The target is the molybdopterin synthase sulfur carrier subunit from Acidobacteriota, or possibly one domain of it.

Target sequence: MHIDVLYFGVLKELFQTSQTQVELPGGANVGELVNLLQKTTSNQTSPWRSLAVAVNREYAGMDTMLQDGDEVALLPPVSGGSPCA

Starting binder, a 92-residue minibinder: SRAERAVRRAARLGGEAARRYARDQANEFRFLRKMFERGHAREIVEQIAREMYEVYRAHRELILRILRRYMSRRLFREYLEFMEFLRRFFEQ

A model of the two together, with the target as the first chain:
């Protein structure tokens, strides 16, 4: 299945683009997509630990199942470490 | 900031760098606009939109020069409408 991935913040620099299409096995979830992408970035961990994700313009968790043609937006922290609310 | 470096790089290099900047802006503003429409403008989405708006305000002339050239007239109008929406949202 093919997933449209949107990159924000530091991820745009890491992937040198704001959008890619990623191929996954059927039945994959958000967590599996994130793991695949993290491995392609030389295993950096910083932007991935606090990552928020939206699937088809709705916030989603790592267990969210994906379908062919889904849009996944990867939303890392913007900058400057403010404490979490 | 990273966003400011991106617009300055696009302006300096032109060509493909400027087209990429315009495409990135289009992808980002359309996503953010939809999230605001659905009532999802919280924490991270709001932070991303604020950064976009502040960079726009600080570098308006430069950004508009790039986007006017590489976005369709319709898309460019939609971008401007969203920036006006963000102005009202953040400058209340």
């Amino acid at each position: 299945m093919h997933i449209d991935v949107l990159y924000f913040g530091v991820l745009k620099e890491l992937f040198q683009t704001s959008q890619t299409q990623v191929e996954l096995p059927g039945g994959a979830n958000v967590g599996e997509l994130v793991n695949l992408l993290q491995k392609t970035t030389s295993n950096q961990t910083s932007p991935w630990r606090s990552l928020a994700v939206a699937v088809n313009r709705e916030y989603a968790g790592m267990d969210t199942m994906l379908q062919d043609g889904d849009e996944v937006a990867l939303l890392p922290p913007v900058s400057g470490g403010s404490p979490c609310a | 900031s990273r966003a400011e470096r991106a617009v300055r790089r696009a302006a300096r290099l032109g060509g493909e760098a400027a087209r990429r900047y315009a495409r990135d802006q289009a992808n980002e503003f359309r996503f953010l606009r939809k999230m605001f429409e659905r009532g999802h403008a919280r924490e991270i989405v709001e932070q991303i939109a604020r950064e976009m708006y502040e960079v726009y305000r600080a570098h308006r002339e430069l950004i508009l020069r790039i986007l006017r050239r590489y976005m369709s007239r319709r898309l460019f109008r939609e971008y401007l409408e969203f920036m006006e929406f963000l102005r009202r949202f953040f400058e209340q």

The site spans the target's strand residues Leu6, Phe8, Gln19, Ala54, Ala73 and Leu75, with Lys12 and Glu13 in a helix and loops carrying Gln16 to Ser18, Arg57 to Tyr59 and Val78. All structures here are computed, and every effect is a prediction about the interface rather than a measurement. Each design makes one change to the binder and is compared with the running best, initially the starting binder.

Problem: What does p.Glu28Lys, in the binder's second helix, do?

Solution: The modelled interface deteriorates sharply, and the binder cannot be placed with confidence. Glu28 lies against target Phe8 and forms a salt bridge with target Lys12. Lysine probably turns that attraction into repulsion.

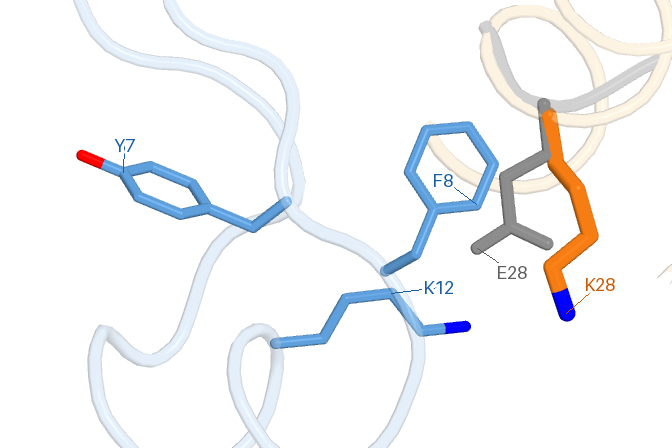
The p.Glu28Lys variant is laid onto the earlier pose near target Phe8 and Lys12, with the old side chain gray, the new one orange and target residues blue. Each close-up shows one of several predicted models, with close polar atoms joined by dashes; the text follows the consensus of the predictions, so the two can differ.

Problem: How does p.Arg42Trp fare in the loop after that helix?

Solution: The modelled interface deteriorates. Like arginine, tryptophan touches target Tyr59, and it adds a backbone hydrogen bond there, but binder Arg20 loses its hydrogen bond to the backbone of target Gln16. The local contacts do not explain the decline.

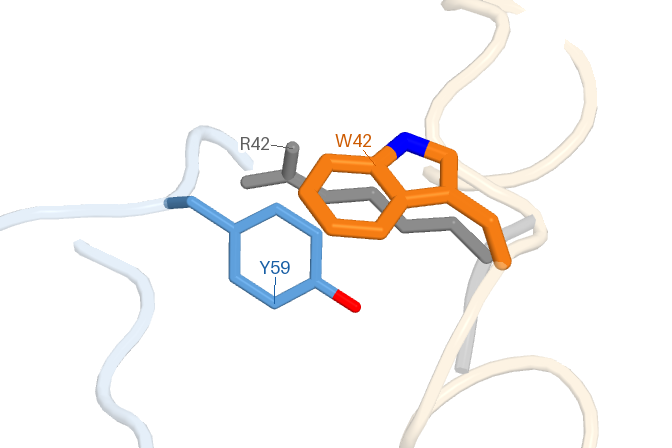
Position 42 is shown with target Tyr59 for p.Arg42Trp.

Problem: What follows from p.Val45Ala in the third helix?

Solution: Here the modelled interface deteriorates. Valine rests against target Tyr59, whereas alanine offers only a backbone hydrogen bond. Binder Arg38 and His40 also lose polar links to target Glu58, so valine's bulk may help hold this region in place.

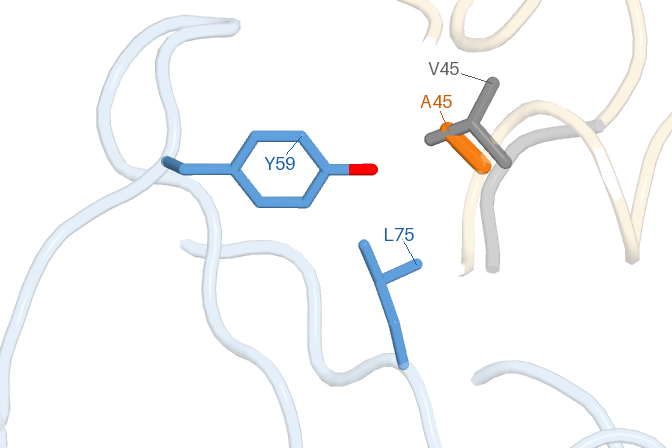
The change p.Val45Ala appears with target Tyr59 and Leu75.

Problem: What is the effect of p.Phe31Leu in the second helix?

Solution: The modelled interface deteriorates greatly. Phe31 reaches target Leu6, Phe8, Ala54, Arg57, Ala73 and Leu75, while leucine keeps only Phe8, Arg57 and Ala73. Although hydrophobic, it seems too small to cover this broad, mostly nonpolar patch.

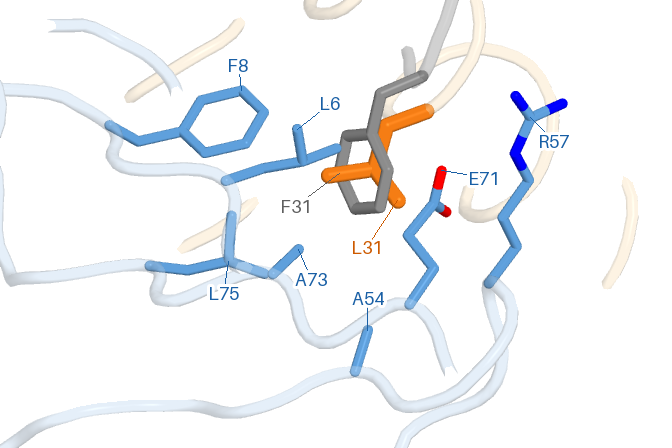
Target Leu6, Phe8, Ala54, Arg57, Ala73 and Leu75 surround p.Phe31Leu.

Problem: And p.Phe31Asn at the same position?

Solution: The modelled interface deteriorates severely, with no reliable placement of the binder. A small polar amide is likely a poor substitute for a ring that covers target Phe8, Leu75 and their neighbours.

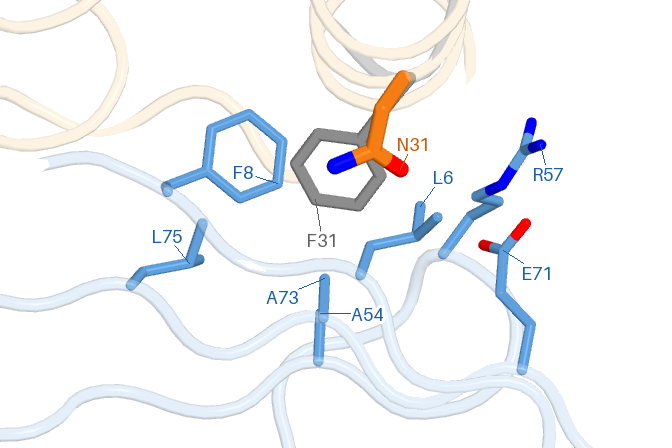
The p.Phe31Asn variant is laid onto the earlier pose among target Leu6, Phe8, Arg57 and Leu75.

Problem: What happens with p.Ile48Glu in the third helix?

Solution: The modelled interface improves, and this design becomes the running best. Isoleucine touches target Phe8 and Leu75. In a shifted pose, glutamate keeps Phe8, hydrogen bonds to the backbone of target Gly9 and forms a salt bridge with target Lys12. These polar links apparently outweigh the lost hydrophobic contact, though the shift also alters contacts elsewhere.

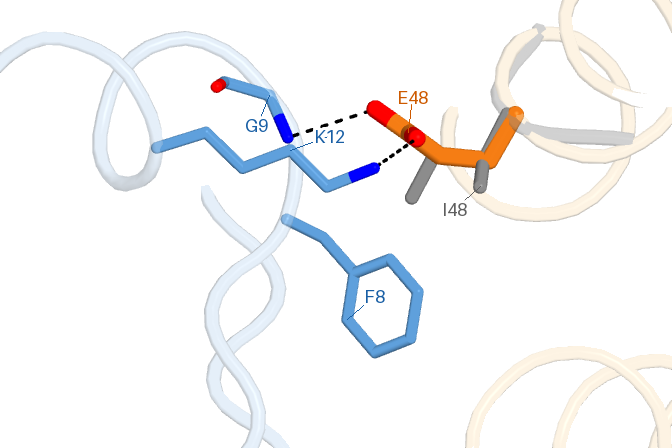
For p.Ile48Glu, the old binder is laid onto the new pose beside target Phe8, Gly9 and Lys12.

Problem: Where does p.Glu48Gln take the running best?

Solution: The modelled interface deteriorates markedly. Glutamine gives up target Phe8, Gly9 and Lys12 and instead hydrogen bonds to the backbone of target Pro76. Since the two side chains are nearly the same size, the negative charge probably accounts for glutamate's advantage.

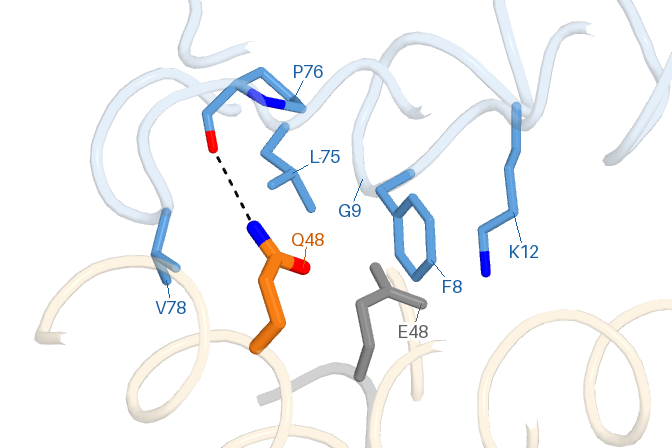
The change p.Glu48Gln is drawn with target Phe8, Gly9, Lys12 and Pro76.

Problem: How does p.Met35Tyr in the second helix turn out?

Solution: The modelled interface deteriorates heavily, and the binder's position becomes uncertain. Methionine fits against target Arg57 and Tyr59, where a flexible chain may adapt better than a rigid ring.

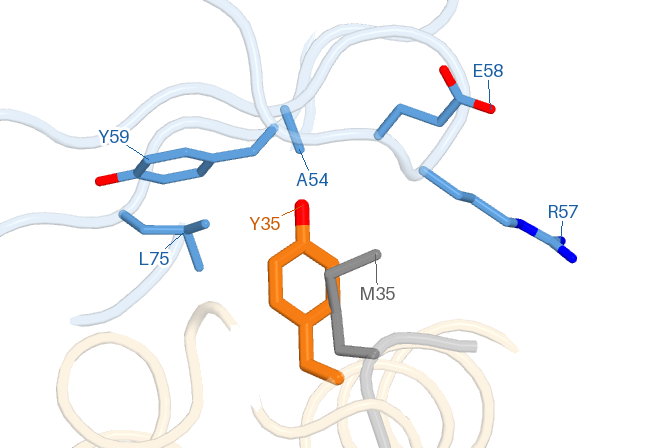
Target Arg57, Glu58 and Tyr59 are shown around p.Met35Tyr.

Problem: What about its neighbour, with p.Lys34Leu?

Solution: By a wide margin, the modelled interface deteriorates. Both side chains touch target Arg57. Elsewhere, binder Arg38 gains a hydrogen bond to the Arg57 backbone and binder Asn27 loses packing with target Gln19. These small differences leave so large a decline unexplained.

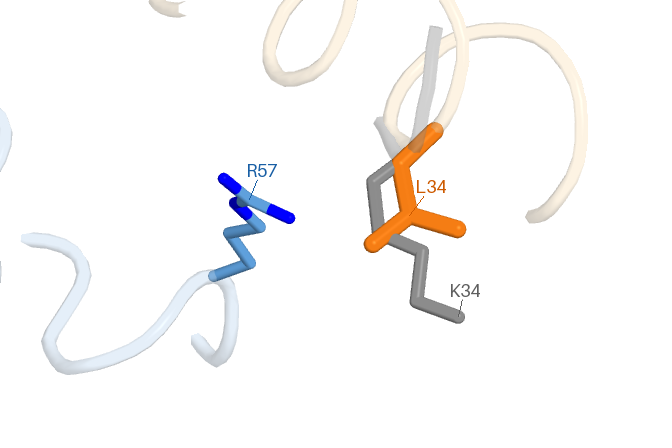
The change p.Lys34Leu is shown beside target Arg57.

Problem: What does p.Glu28Gln do in the second helix?

Solution: The modelled interface deteriorates. Glutamine retains contact with target Phe8 but cannot form the salt bridge with target Lys12. Together with the earlier lysine design, this suggests that a negative charge suits position 28, a neutral group less so and a positive charge least.

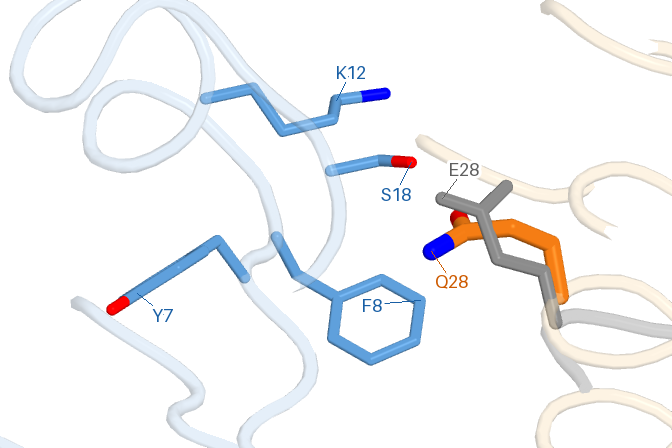
Target Tyr7, Phe8, Lys12 and Ser18 accompany p.Glu28Gln.

Problem: What comes of p.Asn27Tyr, one residue earlier?

Solution: The modelled interface deteriorates substantially. Asparagine touches target Gln19 and hydrogen bonds to it. Tyrosine touches both Gln19 and target Leu6 but loses the bond, so a compact polar partner seems more useful here than extra surface.

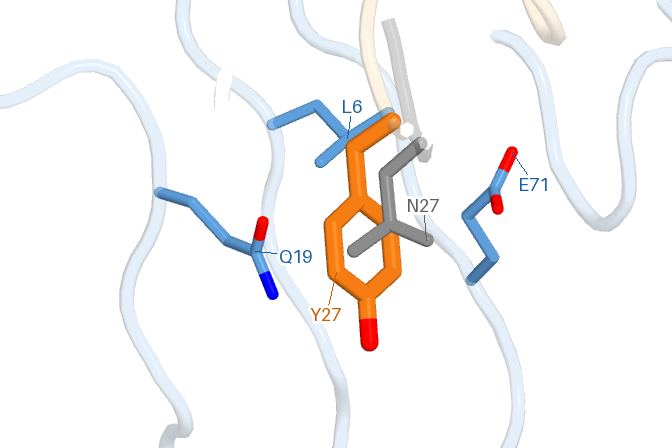
The change p.Asn27Tyr appears with target Leu6, Gln19 and Glu71.

Problem: How does p.Phe31Leu fare now that the binder carries Glu48?

Solution: Again the modelled interface deteriorates, though less steeply. Leucine once more fails to reach target Leu6, Ala54 and Leu75. A new salt bridge between binder Lys34 and target Glu58 may soften the loss.

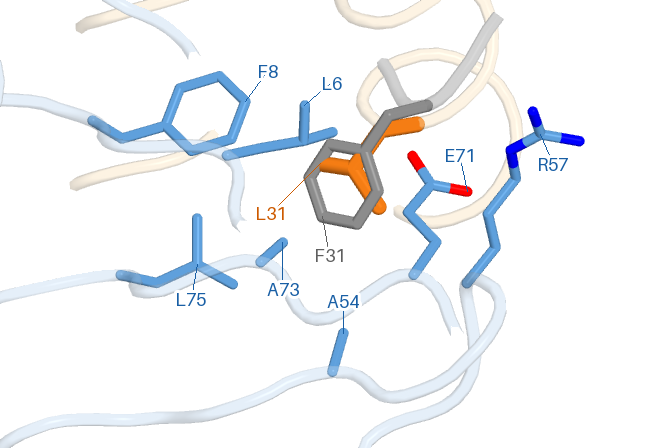
Position 31 is drawn among target Leu6, Phe8, Ala54, Arg57, Ala73 and Leu75 for p.Phe31Leu.

Problem: What results from p.His40Tyr in the loop between the second and third helices?

Solution: The modelled interface deteriorates. Tyrosine leans on target Tyr59 but loses the backbone hydrogen bond that His40 makes with it. The salt bridge from binder Glu28 to target Lys12 also disappears, suggesting that the larger ring disturbs how the binder sits.

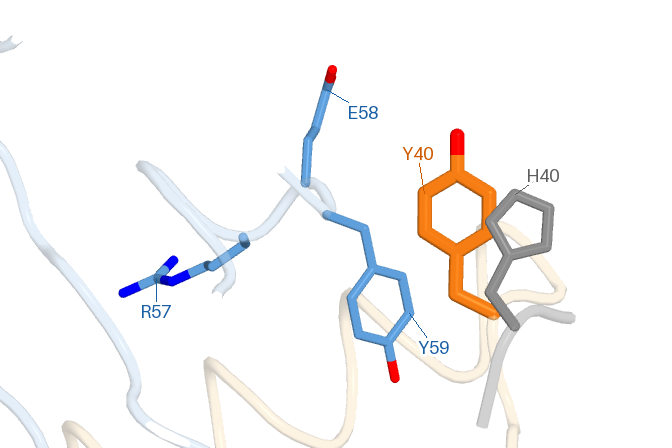
Target Arg57, Glu58 and Tyr59 are drawn with p.His40Tyr.

Problem: What does p.Arg2Tyr do at the start of the first helix?

Solution: The modelled interface improves, and the change is carried forward. In the running best, arginine reaches only target Gln16. Tyrosine lies against target Lys12, Gln16, Thr17 and Ser18, makes a backbone hydrogen bond with target Glu13 and hydrogen bonds to the Ser18 backbone. Binder Arg5 also gains a salt bridge with Glu13. A broad ring with a polar tip appears well suited to this edge of the site.

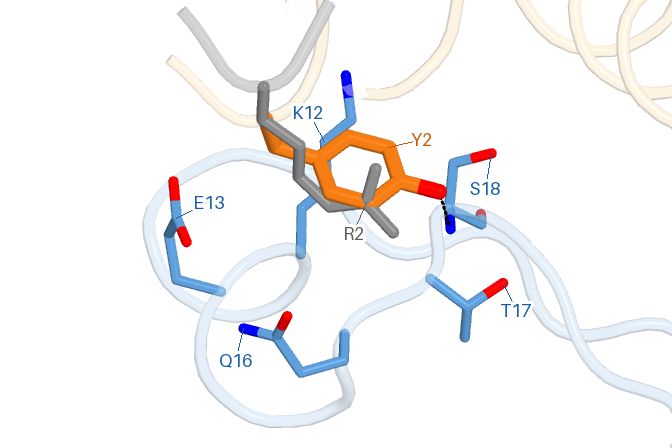
The change p.Arg2Tyr is shown with target Lys12, Glu13, Gln16, Thr17 and Ser18.

Problem: Back in the loop, what is the effect of p.His40Gln?

Solution: The modelled interface improves, so Gln40 joins Tyr2 and Glu48 in the running best. Histidine and glutamine both touch target Tyr59 and make a backbone hydrogen bond with it, so the contacts do not explain the gain. A slender side chain may simply sit more easily here than either the histidine or the tyrosine ring.

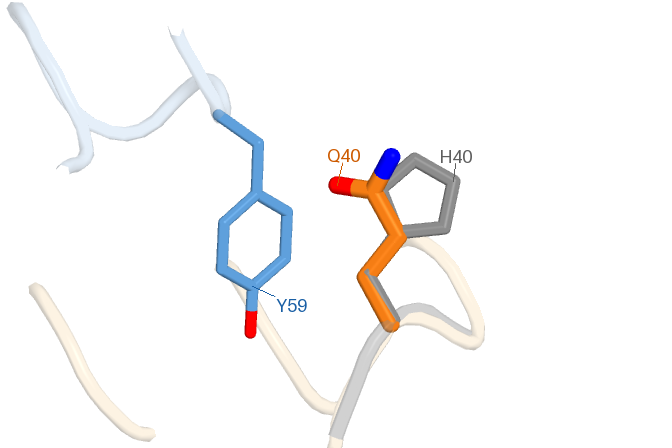
Target Tyr59 is shown next to p.His40Gln.

Problem: How does p.Glu43Gln in the third helix compare?

Solution: The modelled interface is essentially unchanged, and the running best keeps Glu43. Either residue touches target Val78, and a new hydrogen bond from binder Arg20 to target Thr17 brings no clear benefit. Charge seems to matter little beside this nonpolar partner.

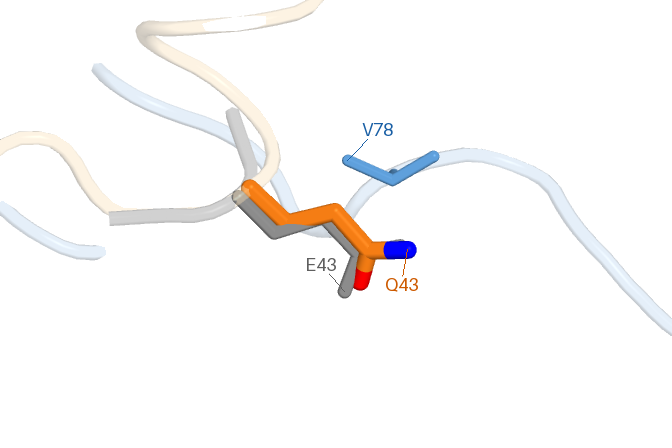
The change p.Glu43Gln is drawn beside target Val78.

Problem: What does p.Met35Tyr do with Tyr2 and Gln40 in place?

Solution: Once more the modelled interface deteriorates sharply. Tyrosine keeps contact with target Tyr59 and trades methionine's packing against target Arg57 for a hydrogen bond to its backbone. Binder Lys34 gains polar links, but binder Arg38 loses its bond to Arg57 and binder Gln40 loses its hold on Tyr59. The ring plausibly displaces the neighbouring loop.

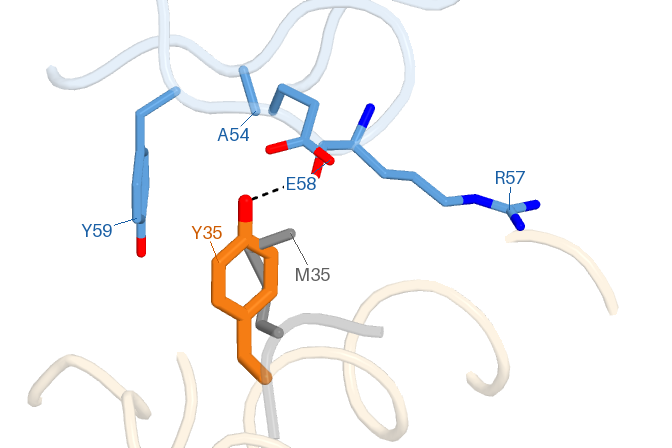
Position 35 appears with target Ala54, Arg57, Glu58 and Tyr59 for p.Met35Tyr.

Problem: What follows from p.Tyr2Ala in the first helix?

Solution: The modelled interface deteriorates greatly. Alanine only grazes target Lys12, and tyrosine's links to target Glu13, Thr17 and Ser18 vanish. This supports the inference that the side chain's reach and shape produce the earlier gain.

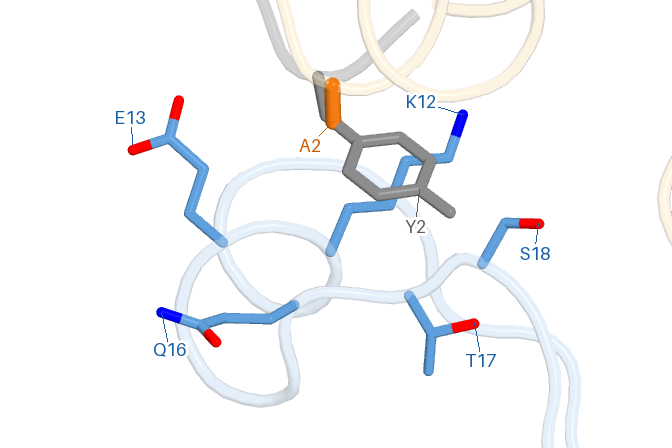
Target Lys12, Glu13, Gln16, Thr17 and Ser18 surround p.Tyr2Ala.

The best design overall combines p.Ile48Glu, p.Arg2Tyr and p.His40Gln. Its modelled interface is far better than the starting one and is predicted with confidence.

Final sequence: SYAERAVRRAARLGGEAARRYARDQANEFRFLRKMFERGQAREIVEQEAREMYEVYRAHRELILRILRRYMSRRLFREYLEFMEFLRRFFEQ

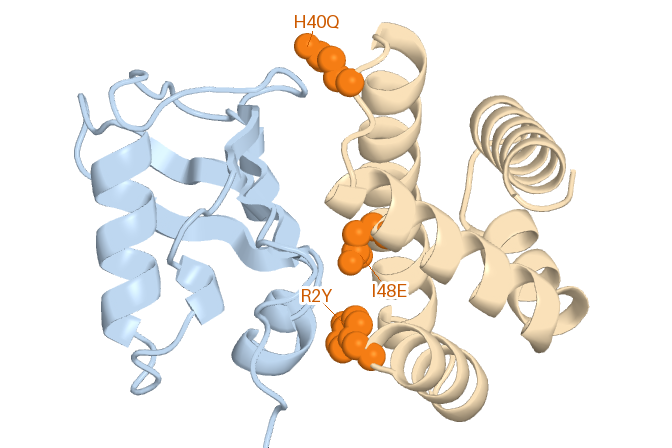
The final complex is shown with the target pale blue, the binder pale orange and the side chains that differ from the start as orange spheres.

For this target, the predictions favor a large hydrophobic ring at binder position 31, covering target Phe8, Ala54, Ala73 and Leu75, with glutamates at binder positions 28 and 48 facing target Lys12. At one edge, they favor binder Tyr2 along the target's stretch from Lys12 to Ser18, and binder Asn27 bonding to target Gln19. Around target Arg57 and Tyr59, they favor binder Lys34, Met35, Gln40, Arg42 and Val45, while binder position 43 accepts glutamate or glutamine. The changes to avoid, by these predictions, are removing or reversing the negative charges near target Lys12, shrinking binder positions 2, 31 or 45, placing leucine at 34, and putting bulky rings at 27, 35, 40 or 42.